# Mutating a nanobody against a halobacterial HTH iclR-type domain-containing protein

Target sequence: MGENRPRNDSGQYVTTRSPDDVLAAMEPLEPYTTGELADNLGWPRRTVYELLTTLEERGDVRKKKPEPRRAIWIRPEDTA

Starting nanobody (VHH): EVQLVESGGGLVQAGGSLRLSCVASGITLSGRPIAWYRQPPGNERDWVATILSIRWSSADSVKGRFTVSRDNAKNTLYLQMNSLEPEDTATYYCWDFDNDIWGQGTLVTVSS

The predicted pose of the binder on its target:
């Protein structure tokens, strides 16, 4: 069990890039592709996709894939 | 079945105004993100505006000129386009994000 990243008491890793950073880069109701957000943030597309997936699981963004390799993400205004 | 039908397109002179309608059937429009997109001749579809509930947002290129509204009694979404420019020439579509359903489009031509 030789993990070298710090954890808090909840077992969470401390990260340098968070889902909230991605959310803050999104204008409410404006649709984005993963690539657009990655370009705007200057981050690898894979990293941004994983963070967007976390946001979707939290209910903070909605995802639609009108084409097999092109996800479109939207931050709903009321996120409820 | 969910259907969206756009109307209100036509030929208008630069500086003029036009109101587009998107009539929905099979669902109520409230509570779901509905977007307006446009496809200029020879180009890909561009985002114009999205409405969810009473809030809406629009692309920078149309801010201050286009507004979005809804009439729940008619299950209809409107795009009010003012100060039209030739660059606004396009086929305009509405899109139900949650169901991935597009309307057939309505053509807007802005002449100078």
């Amino acid at each position: 069990m030789g993990e070298n990243r710090p954890r808090n008491d909840s077992g969470q890793y401390v990260t340098t890039r968070s889902p909230d950073d991605v959310l803050a880069a999104m204008e409410p109701l404006e649709p984005y592709t993963t690539g657009e957000l990655a370009d705007n943030l200057g981050w690898p597309r894979r990293t941004v996709y994983e963070l967007l997936t976390t946001l979707e699981e939290r209910g903070d963004v909605r995802k639609k894939k009108p084409e097999p390799r092109r996800a479109i993400w939207i931050r709903p205004e009321d996120t409820a | 079945e969910v259907q969206l039908v756009e109307s209100g397109g036509g030929l208008v002179q630069a500086g003029g105004s036009l109101r587009l309608s998107c009539v929905a059937s099979g669902i109520t429009l409230s509570g779901r993100p509905i977007a307006w997109y446009r496809q200029p001749p020879g180009n890909e579809r561009d985002w114009v505006a999205t409405i969810l509930s009473i809030r809406w947002s629009s692309a920078d290129s149309v801010k201050g000129r286009f507004t979005v509204s809804r009439d729940n009694a008619k299950n209809t979404l409107y795009l009010q386009m003012n100060s039209l420019e030739p660059e606004d020439t396009a086929t305009y579509y509405c899109w139900d994000f949650d169901n991935d359903i597009w309307g057939q489009g309505t053509l807007v031509t802005v002449s100078s």

The site combined target strand residues R62, K63, K64, I72 and I74 with nearby loops, including E27–P31 and P76–E77. The nanobody's CDR3 lay against the strands, while CDR2 and framework W47 met the loops.

All structures and binding outcomes here were predicted, and none was tested experimentally. Numbering is sequential along each chain, with no antibody scheme. Each trial mutated the baseline, meaning the best nanobody so far.

## Trial 1: D98T/D100N

In CDR3, D98 formed a salt bridge with target R62, and D100 rested against target K64. The variant's predicted bond with the target was weaker than the baseline's. No reliable pose emerged, but removing acids beside basic residues probably cost attraction.

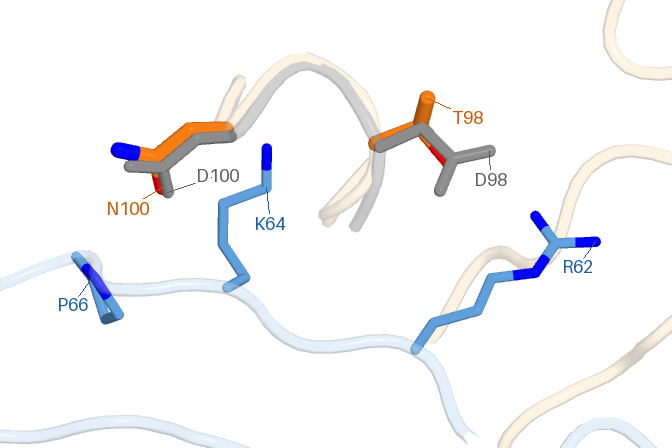
D98T/D100N overlaid on the baseline pose, with old side chains gray, new ones orange, and target R62, K64 and P66 blue. Dashes in these pictures mark polar contacts in a single prediction; the text counts only contacts that most of the models share.

## Trial 2: R55Y/S57L

In CDR2, R55 paired with target E77, while S57 grazed target P28 and L29. The modelled interface bound far worse. Its geometry was uncertain; lost charge pairing or added bulk could have been responsible.

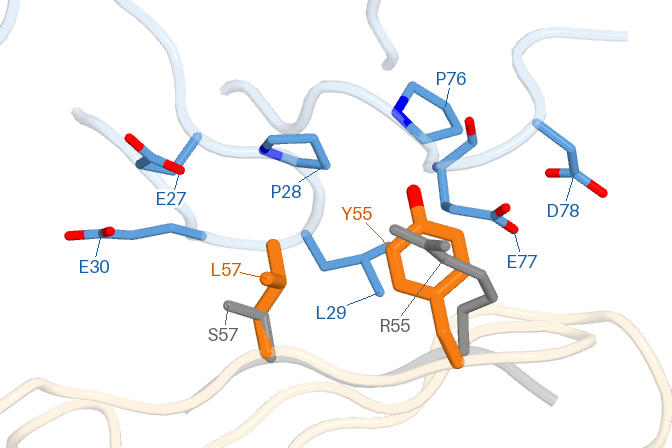
R55Y/S57L overlaid on the baseline pose near target P28, L29 and E77.

## Trial 3: T50V/D98M

T50 in CDR2 hydrogen-bonded to the backbone of target L29, and D98 bridged to target R62. With both mutations, predicted affinity fell. The new contacts were unresolved, though neither hydrophobic replacement could supply the original polar interaction.

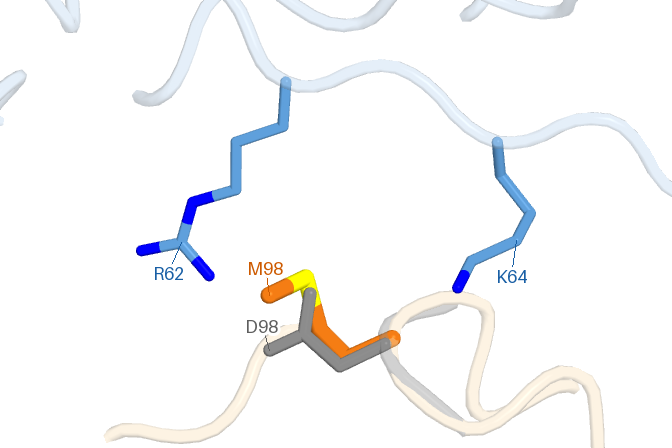
D98M overlaid on the baseline pose beside target R62 and K64.

## Trial 4: L52Y/R55K

L52 in CDR2 sat against target L29 and P76, while R55 paired with target E77. The complex was predicted to form about as readily, so the baseline stayed. Y52 kept the packing and hydrogen-bonded to target R62, but K55 lost the salt bridge and binder D100 left target K64. Gains and losses may have cancelled.

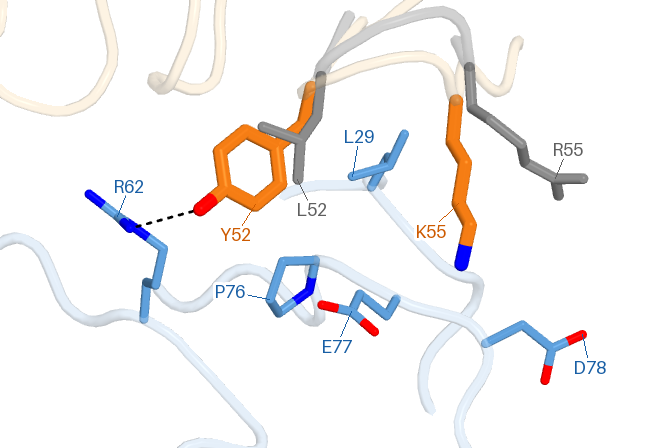
L52Y/R55K with target L29, R62, P76 and E77.

## Trial 5: T50S/D98L

T50 held the backbone of target L29, and D98 the charge of target R62. According to the model, these mutations decreased binding. Placement was uncertain, but serine retains a hydroxyl, making the lost acid a plausible cause.

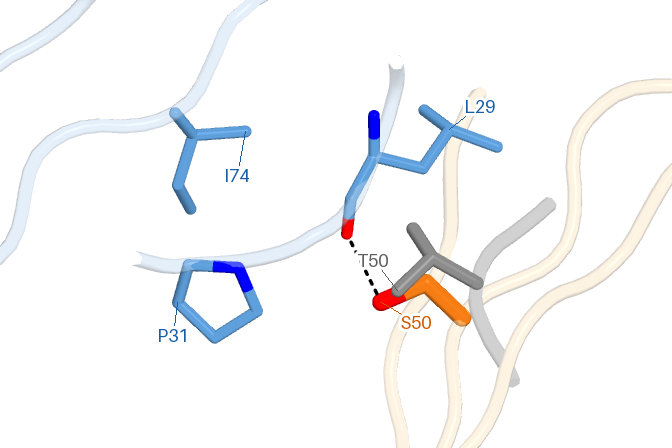
T50S with target L29, P31 and I74.

## Trial 6: R55S/D98T

R55 and D98 made salt bridges to target E77 and R62, respectively. The variant's computed hold on the target was much weaker. It had no dependable pose, perhaps because both charge pairs went at once.

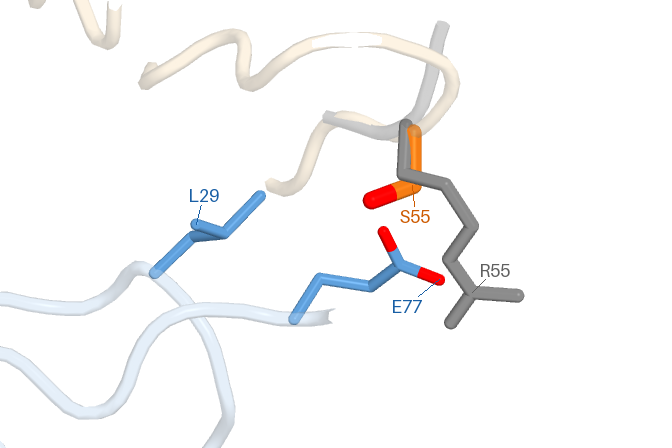
R55S overlaid on the baseline pose near target L29 and E77.

## Trial 7: F97N/D98N

F97 in CDR3 lay across target R62, K63, K64, I72 and I74, beside the binder's D98 salt bridge. The predicted interface bound far worse. Contacts could not be assigned, but small, polar asparagine probably could not replace a ring covering isoleucines and the aliphatic stems of basic residues.

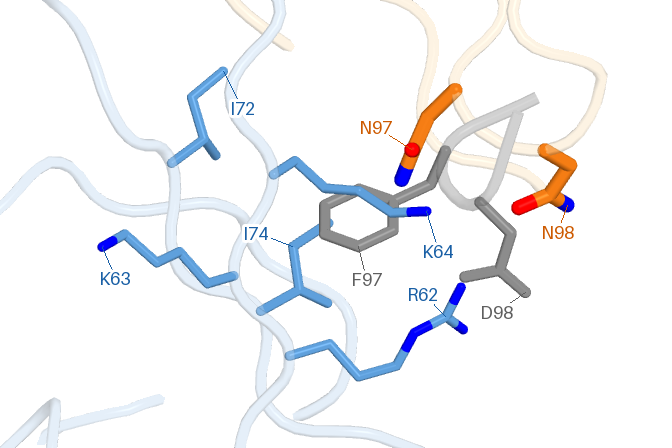
F97N/D98N with target R62, K63, K64, I72 and I74.

## Trial 8: D98T/D100T

These CDR3 acids faced target R62 and K64. With threonines introduced, expected affinity dropped. The pose was unclear, though the result again suggested a cost to removing the partner of target R62.

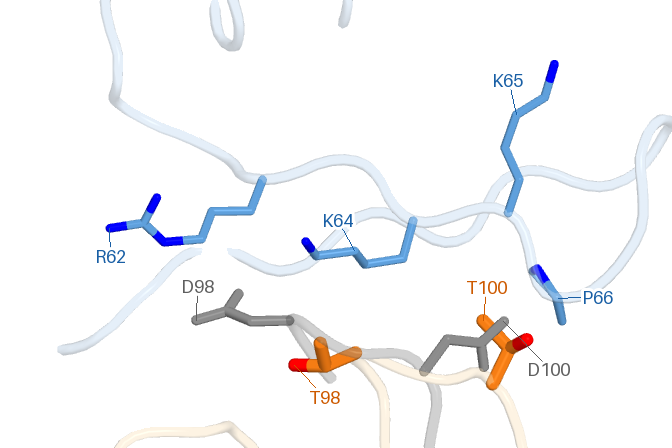
D98T/D100T with target R62, K64, K65 and P66.

## Trial 9: W56T/D98T

W56 in CDR2 only brushed target L29, whereas D98 paired with target R62. The complex was predicted to form less readily. Without a trustworthy pose, the lost bridge was a likely cause, although the tryptophan might also have supported its loop.

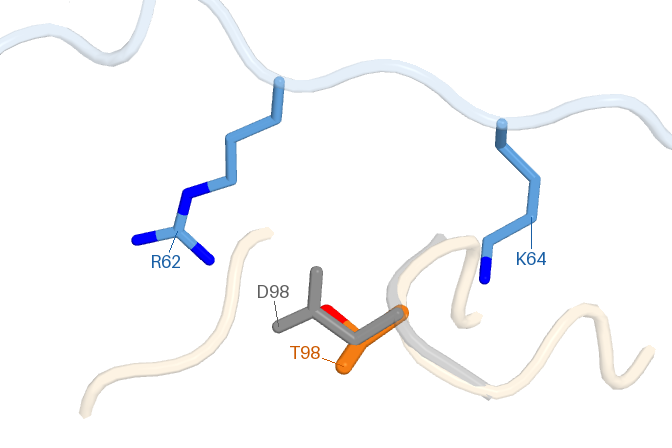
D98T overlaid on the baseline pose beside target R62 and K64.

## Trial 10: L52M/R55N

L52 touched target L29 and P76, and R55 bridged to target E77. In the model, the mutations increased binding, and this became the baseline. M52 kept both contacts, while N55 lay against target E77 and hydrogen-bonded to it. That salt bridge thus appeared replaceable, and flexible methionine may have fitted more closely.

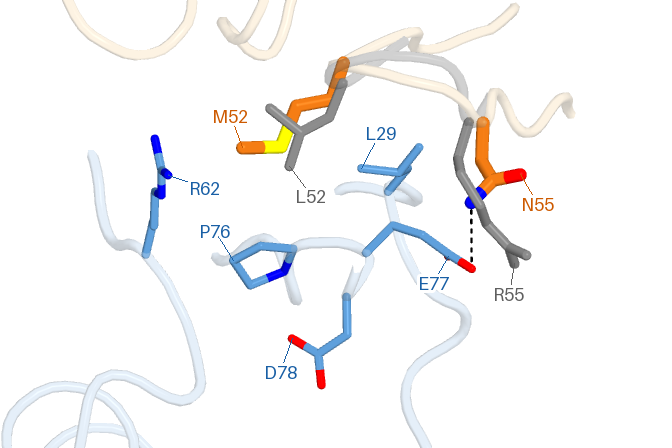
L52M/R55N with target L29, P76 and E77.

## Trial 11: F97Y/D100V

F97 covered the target strands, and D100 now touched target K64 and P66. The variant's predicted grip was far weaker than the baseline's. No pose was convincing. A hydroxyl may have suited the hydrophobic patch poorly, or valine may have removed a useful polar group.

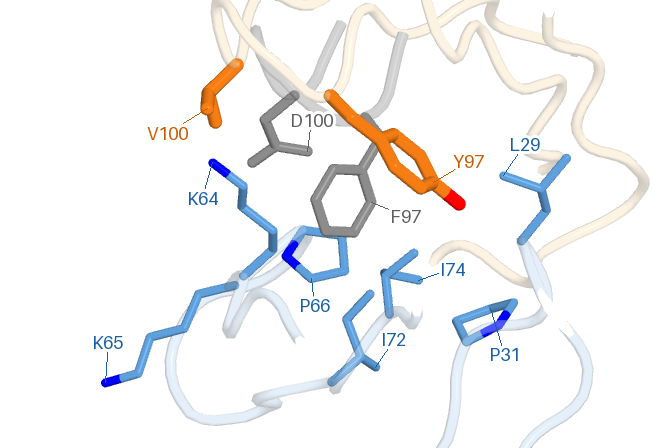
F97Y/D100V with target K64, P66, I72 and I74.

## Trial 12: T50S/D98V

T50 bonded to target L29, while D98 bridged to target R62 and now made a backbone hydrogen bond to target K64. The computed interface bound far worse. Its contacts were uncertain, but valine removed the charge and its branching may have strained CDR3.

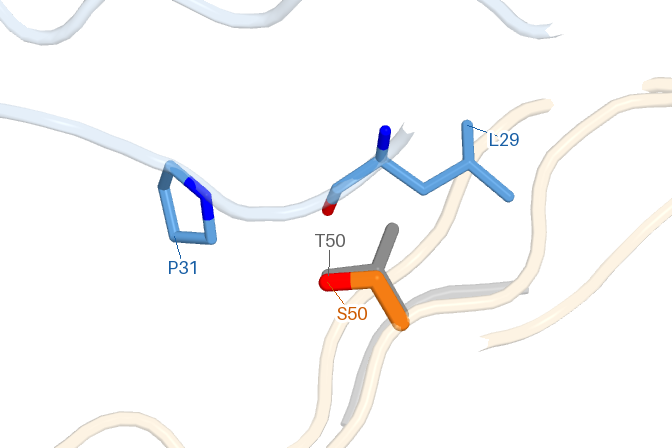
T50S overlaid on the baseline pose near target L29 and P31.

## Trial 13: P33I/M52Y

P33 in CDR1 now scarcely reached target R62, and M52 lay on target L29 and P76. With these mutations, predicted affinity rose, and both were carried forward.

I33 packed against target R62 and I74. Y52 kept methionine's contacts, reached target E77 and hydrogen-bonded to target R62, while framework E44 gained a salt bridge with target R70. The larger side chains probably filled space around the target's R62, though neither can be credited alone.

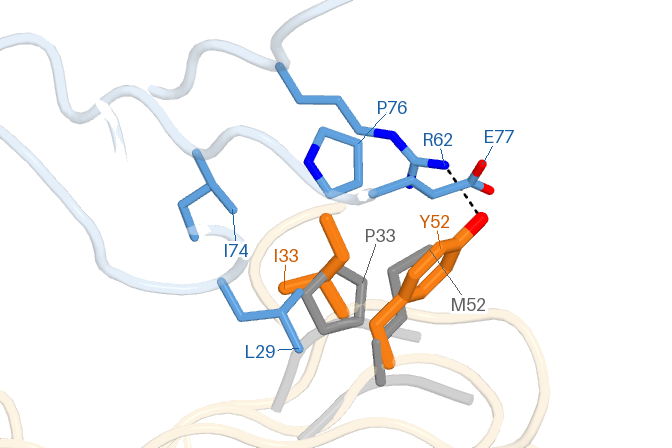
P33I/M52Y with target L29, R62, I74, P76 and E77.

## Trial 14: Y52E/N55I

Y52 spanned target L29, R62, P76 and E77, while N55 now just skimmed target L29. The complex was expected to form less readily. E52 kept target L29 and bonded to the backbone of target E77, a residue I55 also touched. That apparently could not repay the ring's lost contacts, or binder F97's separation from target I72.

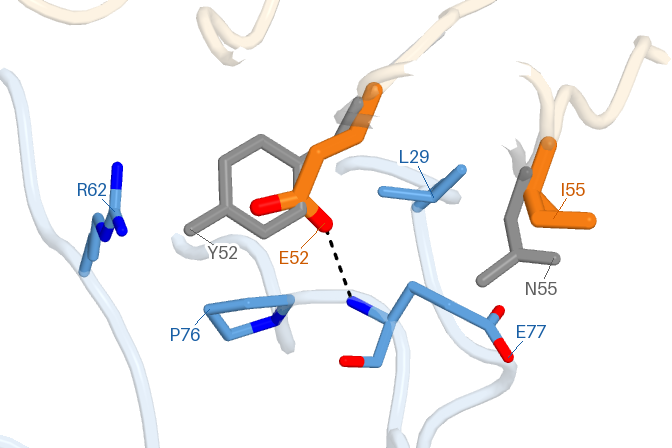
Y52E/N55I with target L29, R62, P76 and E77.

## Trial 15: W56Y/D98N

W56 grazed target L29, and D98 engaged target R62 and K64. The model indicated decreased binding. Y56 remained peripheral, while N98 kept the backbone hydrogen bond but lost the salt bridge, and binder F97 left target I72. Since asparagine nearly matches aspartate in shape, this pointed toward the charge itself mattering.

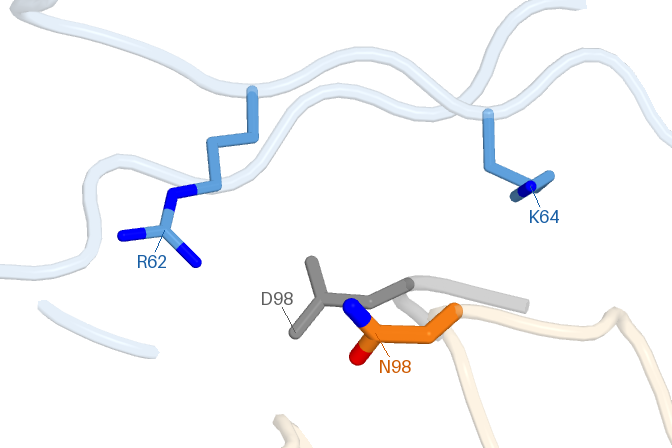
D98N with target R62 and K64.

## Trial 16: S57K/D100N

S57 hardly met target P28 and L29, and D100 leaned on target K64. The variant's predicted bond was stronger, making it the baseline. K57 reached target E27 and E30, plausibly complementing their charge. N100 kept the old contact and hydrogen-bonded to the backbone of target K65, while framework W102 settled against target P66. In hindsight, D98T was the likelier problem in trial 1.

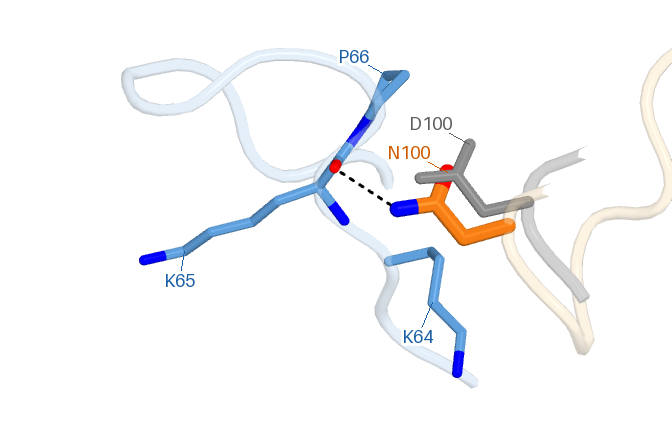
D100N with target K64, K65 and P66.

## Trial 17: R32D/S53R

Neither R32 in CDR1 nor S53 in CDR2 touched the target consistently. The modelled interface bound better, and both mutations were kept. R53 formed a salt bridge with target E77, a likely source of the gain. D32 made no lasting contact, though an indirect contribution remained possible.

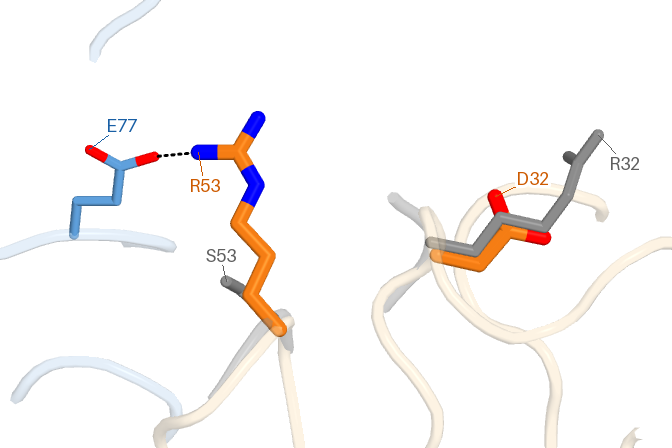
R32D/S53R with target E77.

## Trial 18: L29I/N55S

The binder's own L29, in CDR1, had no stable target contact, and N55 only brushed the target's L29. Predicted affinity held about steady, so the baseline stayed. Both replacements remained peripheral, and binder Y52 lost its contact with target E77 at little apparent cost.

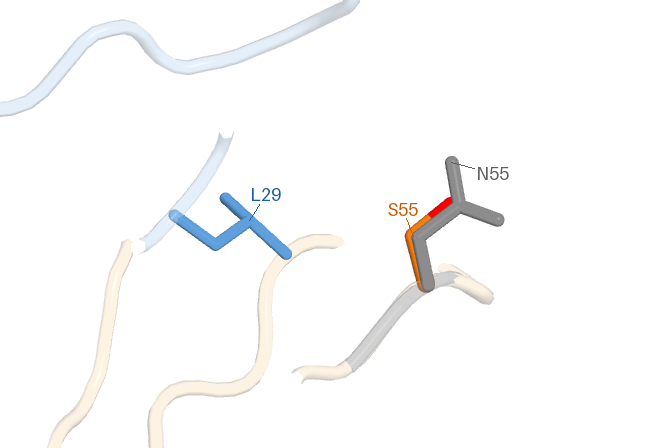
N55S with target L29.

## The resulting design

The best design came from trial 17 and carried R32D/P33I/L52Y/S53R/R55N/S57K/D100N. It was predicted to bind far better than the start, with a confidently modelled interface.

Final sequence: EVQLVESGGGLVQAGGSLRLSCVASGITLSGDIIAWYRQPPGNERDWVATIYRINWKSADSVKGRFTVSRDNAKNTLYLQMNSLEPEDTATYYCWDFDNNIWGQGTLVTVSS

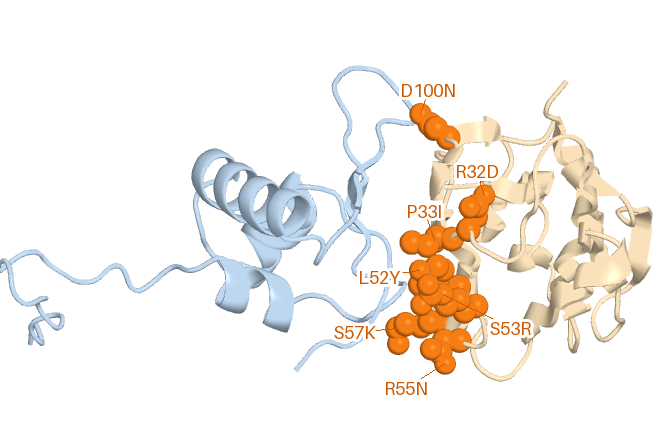
The final complex, with the target pale blue, the binder pale orange and the mutated side chains as orange spheres.

## What this target wants

At the target strands, the predictions favored a nonpolar ring at binder position 97 and an acid at 98 to pair with target R62. Hydrophobic I33 and hydrogen-bonding Y52 also met that arginine. Binder W95, W102 and neutral, polar N100 covered target K64–P66.

At the loops, they favored complementary charges: binder R53 for target E77, K57 for target E27 and E30, and E44 for target R70. Binder T50 supplied a hydroxyl to the backbone of target L29, and W47 covered target E30 and P31.

The predictions argued against replacing binder F97, D98 or T50, or trading the Y52 ring for an acid. Mutations always came in pairs, so these preferences are inferences, especially for T50, which only changed alongside D98.